Side-chain swaps in a nanobody against a fasciclin domain

The surface this nanobody covers on its target, a fasciclin domain-containing protein from an Acidimicrobiia bacterium, has a proline-bearing loop between helices, a leucine-rich patch near the end of the chain and an acidic loop. The structures and outcomes described here are computational predictions, judged at the interface, and none is a measurement.

Target sequence: MWEILDTCLELSKARDYVEQAGLQDLLDDIEAPMTLLAPTNDAFEQLEQSPGGSELLADDEQLRDLMERHILQGRVRSGELFADEELETFGGDVLAVDLENETIEDATVEAPDLEEGNGVVHAIDLVLLP

Starting nanobody: QVQLQESGGGLVQAGGSLRLSCAASGGEFDILIMGWFRQAPGKEREFVAASGWRGGKTYYADSVRGRFTISRDNAKNTVYLEMNSLKPEDTAVYYCAALIRNLPKSKGRVLKVFWGQGTQVTVSS

Here is the predicted structure of the unmutated complex.
């Protein structure tokens, strides 16, 4: 998973925030594959420019909660992302899926099914906000 | 279309107090974050204070911590900034801003930052 985030320059902020949130070991666990809904750099820049956005992302508790909304247990490929109107996250939140517009909450998947080693990455165009 | 309207600015002597308000209106929307920026003449706009996710944790710039208090009334879609112990360096145009998601979720959904027109705060020595 980390090689995808390292080699895709559009996902470098997602990589950095996962690491800052202390979630790197969770995503490296070969025995428990995970799926990351990775917001693009532009998506994080939108949040960073909002009032208090940078402050929220610098708050470790808030950042960890936010990033856990972007993690699904198991290898969830794009066919499974849009198979049901709901997705349960690792953090325990339930994400609404719009099957007609193919969105997860407000986000569109820009690059699905990026697979390496222990997991799946989907690049999404918005941060999944609480 | 969503609009933010500030009120409560004005002229006050150093050491005085003001309360700013900012109300969001114009349709059905979900306000995720609300807060305040300010801009003095010839300076870059700077962060002042924010009320986080739906009125949760609050954040302040170091220059105002302990003197300013932000609060939020989710029922009225309104954020308040109580400004105490005002100093001449607090003189600026204060802008309300909010990260807003429109409702219902539909084609062409909007998630972006909206800005108010600004309200002048002047602190005389």
């Amino acid at each position: 998973m980390w090689e995808i985030l390292d080699t895709c320059l559009e996902l470098s902020k997602a990589r950095d925030y996962v690491e800052q949130a202390g979630l790197q070991d969770l995503l490296d666990d070969i025995e428990a594959p995970m799926t990351l809904l990775a917001p693009t750099n532009d998506a994080f820049e939108q949040l960073e420019q909002s009032p208090g956005g940078s402050e929220l992302l610098a708050d470790d508790e808030q950042l960890r909660d936010l990033m856990e909304r972007h993690i699904l247990q198991g290898r969830v490929r794009s066919g499974e992302l849009f198979a049901d109107e709901e997705l349960e996250t690792f953090g325990g939140d339930v994400l609404a899926v719009d099957l007609e517009n193919e969105t997860i909450e407000d986000a569109t998947v820009e690059a699905p099914d990026l697979e390496e080693g222990n997991g799946v990455v989907h690049a999404i165009d918005l941060v999944l906000l609480p | 279309q969503v609009q933010l309207q500030e009120s409560g600015g004005g002229l006050v002597q150093a050491g005085g107090s003001l309360r700013l308000s900012c109300a969001a209106s114009g349709g059905e929307f979900d306000i995720l974050i609300m807060g305040w920026f300010r801009q003095a003449p010839g300076k870059e706009r700077e962060f002042v204070a924010a009320s986080g996710w739906r009125g949760g944790k609050t954040y302040y710039a170091d220059s105002v911590r302990g003197r300013f208090t932000i609060s939020r009334d989710n029922a009225k879609n309104t954020v308040y900034l109580e400004m105490n112990s005002l100093k001449p360096e607090d003189t600026a145009v204060y802008y309300c801003a909010a990260l807003i998601r429109n409702l219902p979720k539909s084609k062409g959904r909007v998630l972006k930052v909206f800005w108010g027109q600004g309200t002048q705060v002047t602190v005389s020595s």

Residues are numbered sequentially along each chain, without an antibody numbering scheme. At the start, the binder's Ile33, Phe37, Phe47, Ala50 and Ala97 surround target Pro51. Binder Trp53 lies against target Leu56, Leu129 and Pro130, while Arg101 and Arg109 of the binder's CDR3 loop form salt bridges with target Asp106. Each round makes one swap in the parent, the best design so far, and is compared with it.

Round 1. L32Q replaces a CDR1 leucine that rests against target Leu129. The variant is predicted to bind more tightly and becomes the parent. Gln32 still touches Leu129, and binder Trp53 gains a hydrogen bond to target Gln62. Glutamine can pack with its methylene groups while leaving its amide in water, which may suit this spot, though the only new bond is an indirect effect.

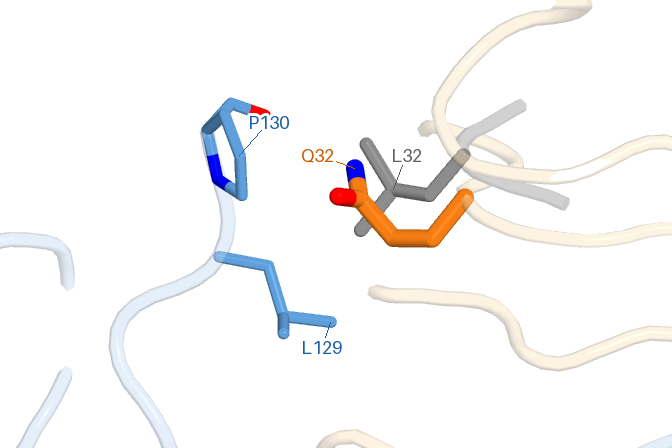
L32Q near target Leu129 and Pro130, with the old side chain gray, the new one orange and target residues blue. In every panel, a dashed line is a polar contact in that particular model; a bond that most other predictions lack is treated as absent in the text.

Round 2. L111V shortens a CDR3 leucine that also contacts target Leu129. Predicted affinity is lower, so leucine stays. Val111 touches target Leu126 instead, binder Ile33 leaves target Leu56, and the bond from Trp53 to Gln62 disappears. Valine probably lacks the reach to fill this part of the hydrophobic patch.

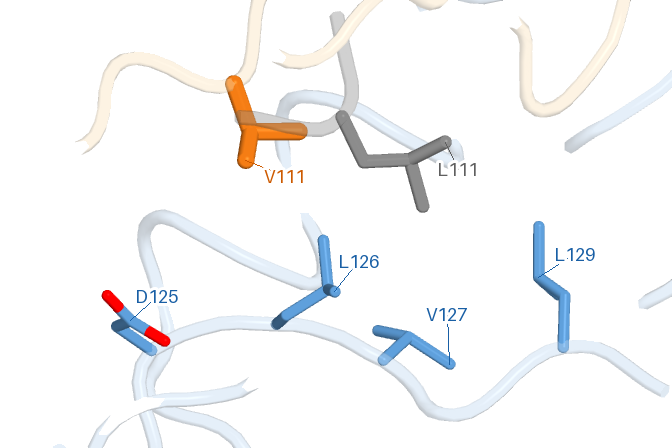
L111V with target Asp125, Leu126, Val127 and Leu129.

Round 3. R54N changes a CDR2 arginine that only grazes target Pro130. The modelled interaction gets weaker, and the swap is dropped. Asn54 is just as marginal a contact, and binder Tyr59 even gains a hydrogen bond to target Gln62, so the contacts do not explain the result. Giving up a positive charge near an acidic target is one possible cost.

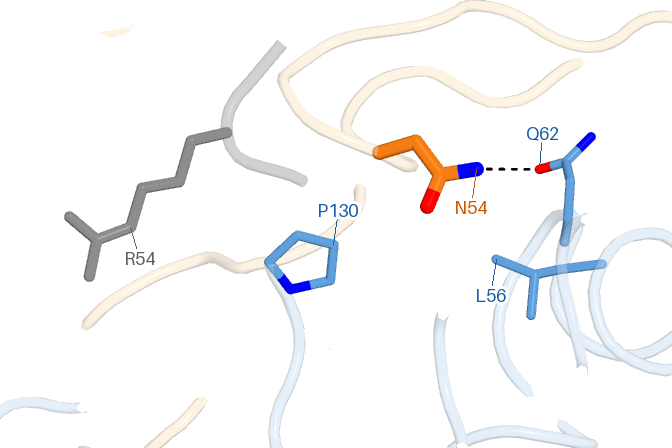
R54N with target Leu56, Gln62 and Pro130, the old binder overlaid on the new pose.

Round 4. R109G removes a CDR3 side chain that lies against target Asp106 and forms a salt bridge with it. The swap is computed to be unfavorable and is not kept. Gly109 has no lasting contact, and the binder shifts: its Ile33 and Trp53 leave target Leu56, Trp53 also leaves Leu47, and its Asp30 approaches the similarly charged Asp106. A new salt bridge from binder Arg101 to target Asp125 does not compensate. Arg109 seems to help hold the binder in place, and glycine may also loosen the loop.

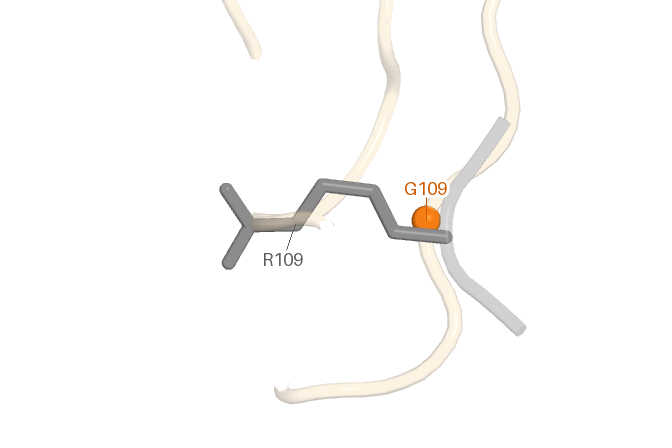
R109G, the old binder overlaid on the new pose, with no target residue near enough to draw.

Round 5. K57R exchanges one positive residue for another in CDR2, where the lysine forms a salt bridge with target Asp59. This variant is predicted to bind more weakly, and lysine remains. Arg57 settles against target Gln62 without the salt bridge, while the Trp53 bond to Gln62 and the Ile33 contact with Leu56 are lost. The broader guanidinium group may disturb its neighbors, so preserving charge need not preserve an interaction.

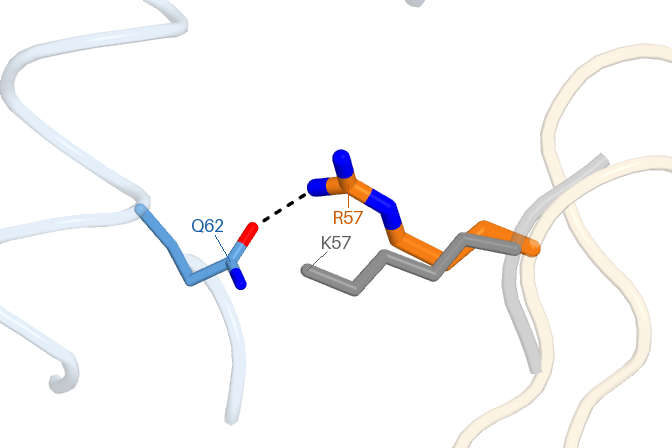
K57R beside target Gln62, the old binder overlaid on the new pose.

Round 6. G55S adds a small polar side chain to a CDR2 glycine with no consistent target contact. Predicted affinity is higher, and Ser55 joins Gln32 in the parent. The serine hydrogen bonds to the backbone of target Pro130, and the binder moves so that its Arg54 lies against target Glu105 in a salt bridge. Binder Gln32 leaves Leu129, Ile33 leaves Pro51 and Leu56, and Asp30 comes close to target Asp106. The new polar contacts apparently outweigh these costs, but the benefit may belong to the whole rearrangement.

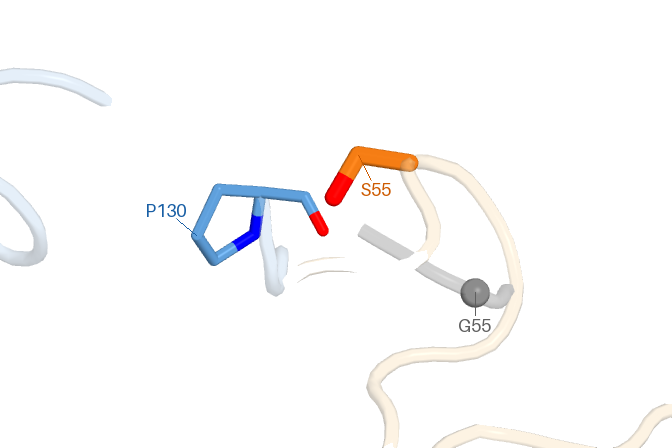
G55S beside target Pro130, the old binder overlaid on the new pose.

Round 7. R54Y puts an aromatic ring in place of the CDR2 arginine, which now forms salt bridges with target Glu105 and Asp106. The modelled interaction weakens, and the parent is unchanged. Tyr54 finds no stable partner. Binder Arg101 also loses a hydrogen bond to the Asp106 backbone, and Leu111 loses contact with target Ala43. A neutral ring is likely a poor substitute for a cation facing carboxylates.

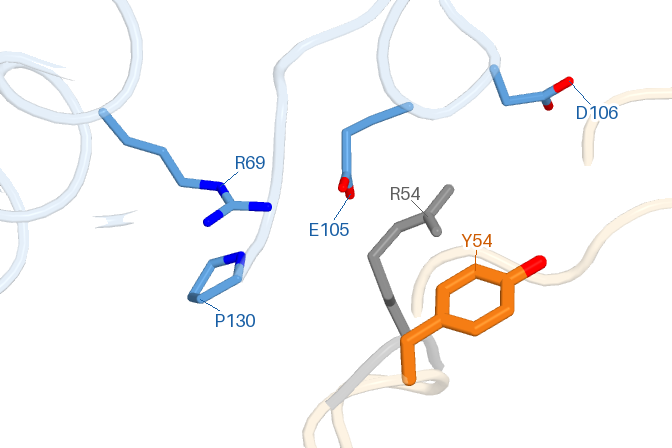
R54Y with target Arg69, Glu105, Asp106 and Pro130.

Round 8. A50I enlarges a CDR2 alanine that sits against target Pro51. The swap is computed to be strongly unfavorable and is discarded. The variant has no reliable pose, so its contacts cannot be read. The likely problem is crowding: alanine's methyl group already reaches the proline, leaving little room for a branched side chain.

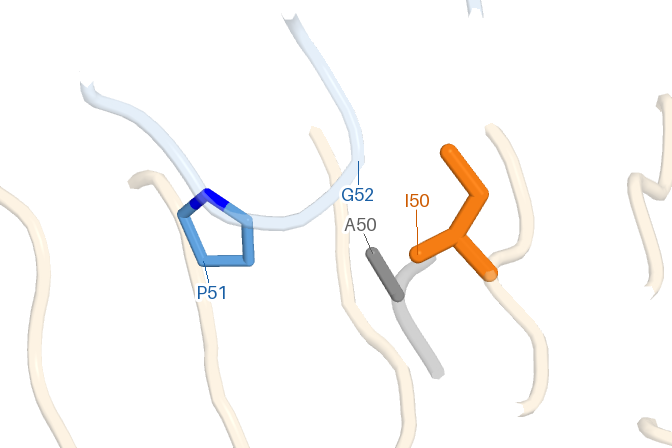
A50I with target Pro51 and Gly52.

Round 9. G35D introduces an acid at a CDR1 glycine that just brushes target Pro51. Predicted affinity is far lower, so glycine stays. No dependable placement of the binder emerges. Aspartate would bring both bulk and charge into the nonpolar pocket around the proline, and either could be responsible.

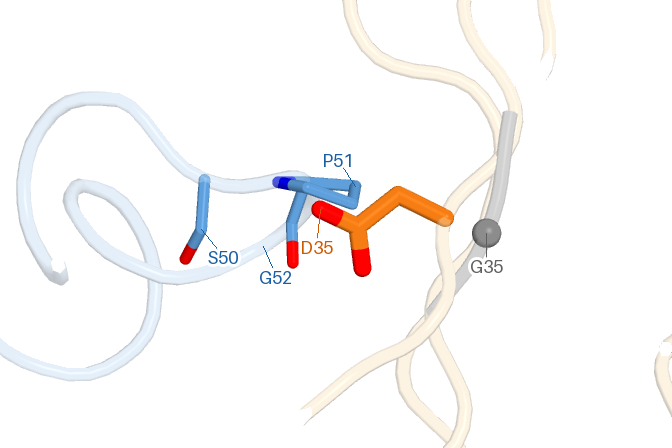
G35D with target Ser50, Pro51 and Gly52, the variant overlaid on the parent's pose.

Round 10. Q32I makes this CDR1 position hydrophobic again, replacing a glutamine that now lies against target Leu126. The variant is predicted to bind more weakly and is set aside. Ile32 touches Leu126 and also target Asp106, while binder Leu99 loses target Leu47 and Leu111 loses Ala43. Glutamine has now outperformed both leucine and isoleucine, suggesting that a polar tip suits this border between nonpolar and acidic surface.

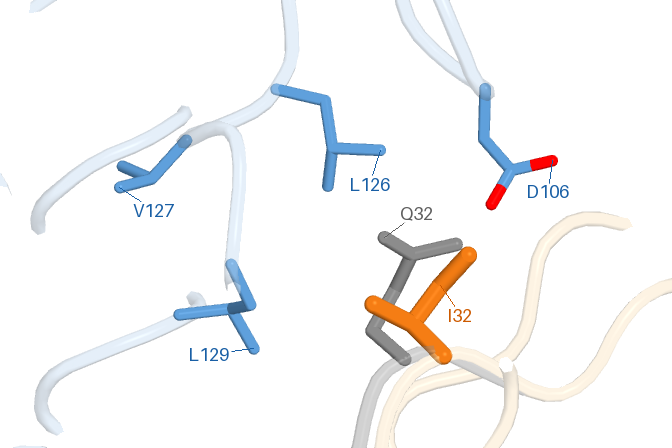
Q32I with target Asp106, Leu126, Val127 and Leu129.

Round 11. G35T places a small neutral side chain on the CDR1 glycine at the edge of target Pro51. The modelled interaction gets much weaker, and glycine is retained. Again the complex cannot be placed with confidence. Since uncharged threonine shares aspartate's fate, lack of space is a better explanation than charge alone.

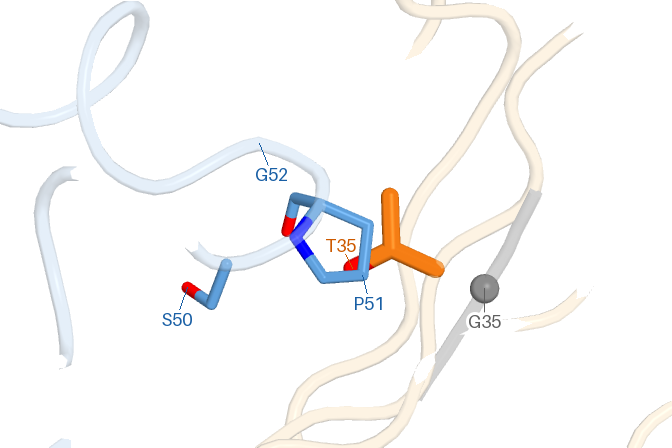
G35T with target Ser50, Pro51 and Gly52, the variant overlaid on the parent's pose.

Round 12. L99V trims a CDR3 leucine that contacts target Gln46, Leu47 and Ser50. Predicted affinity falls sharply, and the swap is not carried forward. There is no trustworthy pose to inspect. Valine is shorter and branches closer to the backbone, so it probably cannot cover the end of this target helix as leucine does.

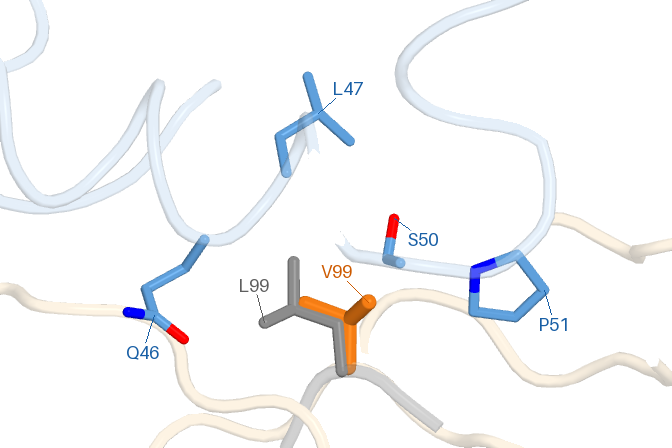
L99V with target Gln46, Leu47, Ser50 and Pro51, the variant overlaid on the parent's pose.

Round 13. L111Y enlarges the CDR3 leucine that now touches target Ala43, Gln46 and Leu126. The swap is computed to be favorable, and Tyr111 enters the parent alongside Gln32 and Ser55. Tyrosine keeps those contacts and adds a hydrogen bond to the backbone of target Val127, while binder Pro104 reaches target Asn101. Binder Ser55 loses its bond to Pro130, and Arg54 nears the positive target Arg69 and stops packing against Glu105, though their salt bridge survives. A ring with a hydroxyl tip seems well matched to a nonpolar site with an accessible backbone group.

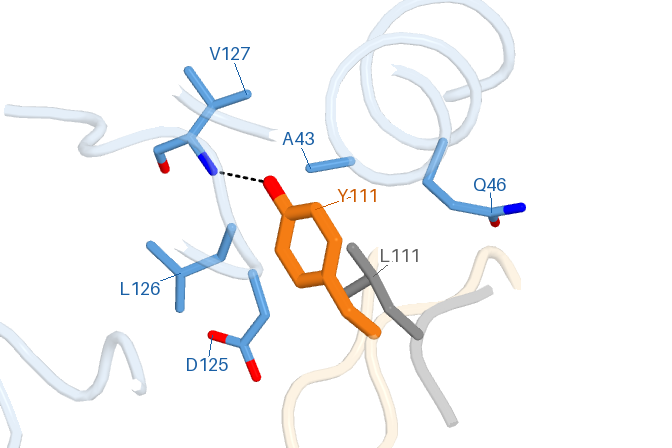
L111Y with target Ala43, Gln46, Asp125, Leu126 and Val127.

Round 14. P104V replaces the CDR3 proline that touches target Asn101. The variant is predicted to bind more weakly, so proline stays. Val104 makes no persistent contact with the target. Proline restricts the backbone, and it may hold this stretch of loop within reach of the asparagine.

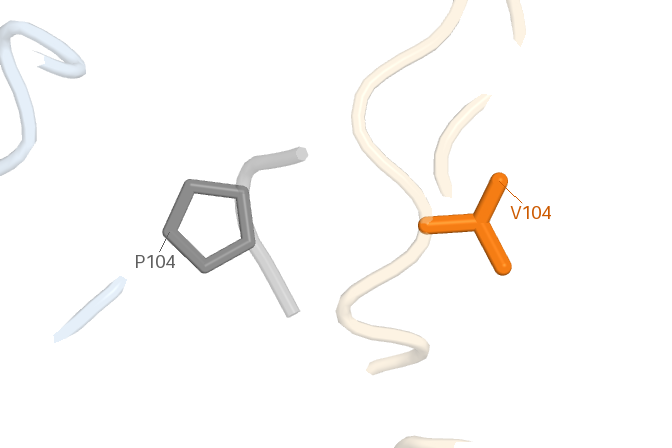
P104V, the old binder overlaid on the new pose, with no target residue near enough to draw.

Round 15. Y111R substitutes a long cation for the CDR3 tyrosine that contacts target Ala43, Gln46 and Leu126 and bonds to the Val127 backbone. The modelled interaction becomes far weaker, and tyrosine is kept. Of those partners, Arg111 retains only Leu126. Binder Arg101 trades packing against Leu126 for Asp106, Gln32 touches Leu126, and Pro104 leaves Asn101. Together with the valine result, this suggests that the site needs a sizeable uncharged side chain, and that length alone is not enough.

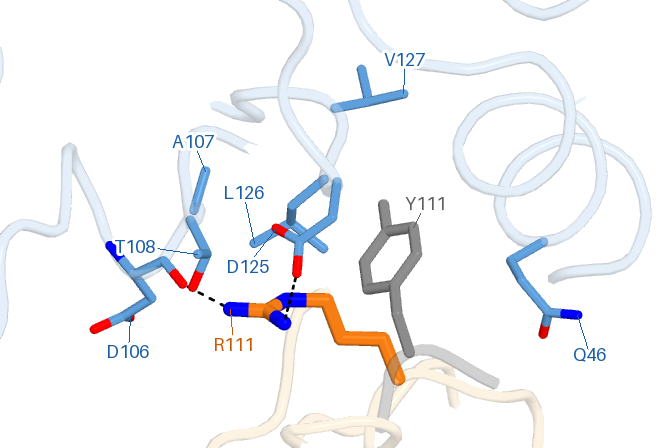
Y111R with target Gln46, Asp106, Ala107, Thr108, Asp125, Leu126 and Val127.

Round 16. R54K changes the CDR2 arginine that forms a salt bridge with target Glu105 but sits close to target Arg69. Predicted affinity is about the same, and the parent keeps arginine. Lys54 maintains the salt bridge without the close approach to Arg69. Since neutral asparagine and tyrosine both lowered predicted affinity, positive charge appears to matter more here than the shape that carries it.

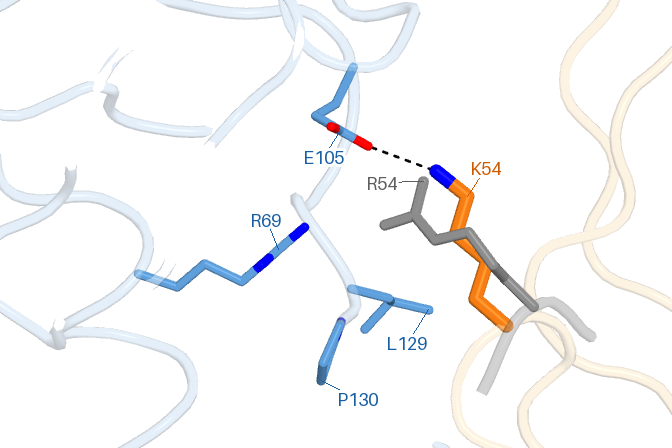
R54K with target Arg69, Glu105, Leu129 and Pro130.

The best design is the one from round 13, carrying L32Q, G55S and L111Y. It is predicted to bind far more tightly than the starting nanobody, and its interface is modelled with confidence.

Final nanobody: QVQLQESGGGLVQAGGSLRLSCAASGGEFDIQIMGWFRQAPGKEREFVAASGWRSGKTYYADSVRGRFTISRDNAKNTVYLEMNSLKPEDTAVYYCAALIRNLPKSKGRVYKVFWGQGTQVTVSS

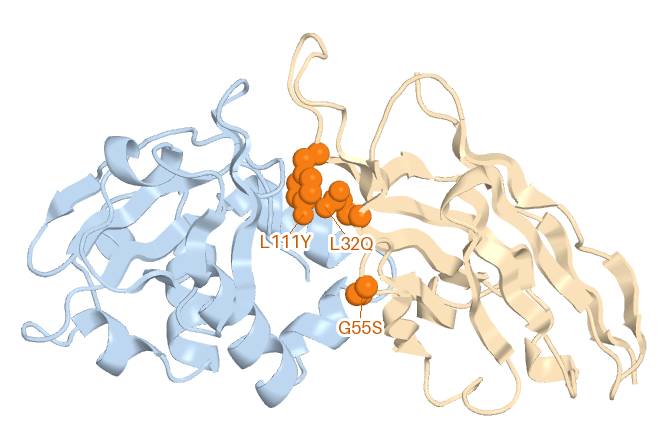
The final complex, with the target pale blue, the binder pale orange and the side chains that differ from the start as orange spheres.

For this target, the predictions favor a snug pocket around Pro51, lined by the binder's Phe37, Phe47, Ala50 and Ala97, with glycine at position 35. Next to it, they favor the full reach of binder Leu99 over target Gln46, Leu47 and Ser50. At binder position 111 they prefer tyrosine, which spans target Ala43, Gln46 and Leu126 and bonds to the Val127 backbone.

Along the acidic surface, the predictions favor positive side chains: binder Arg101 and Arg109 facing target Asp106, with Arg101 also reaching Asp125, and arginine or lysine at binder position 54 facing Glu105. Around the edges, they prefer the binder's Gln32, Ser55 and Pro104, although the serine's original hydrogen bond does not persist. Lysine was preferred to arginine at position 57 in the earlier pose. The changes to avoid, on these predictions, are added bulk at binder positions 35 and 50, shortening at 99 or 111, arginine at 111, an aliphatic residue at 32, and loss of the positive side chain at 54 or 109.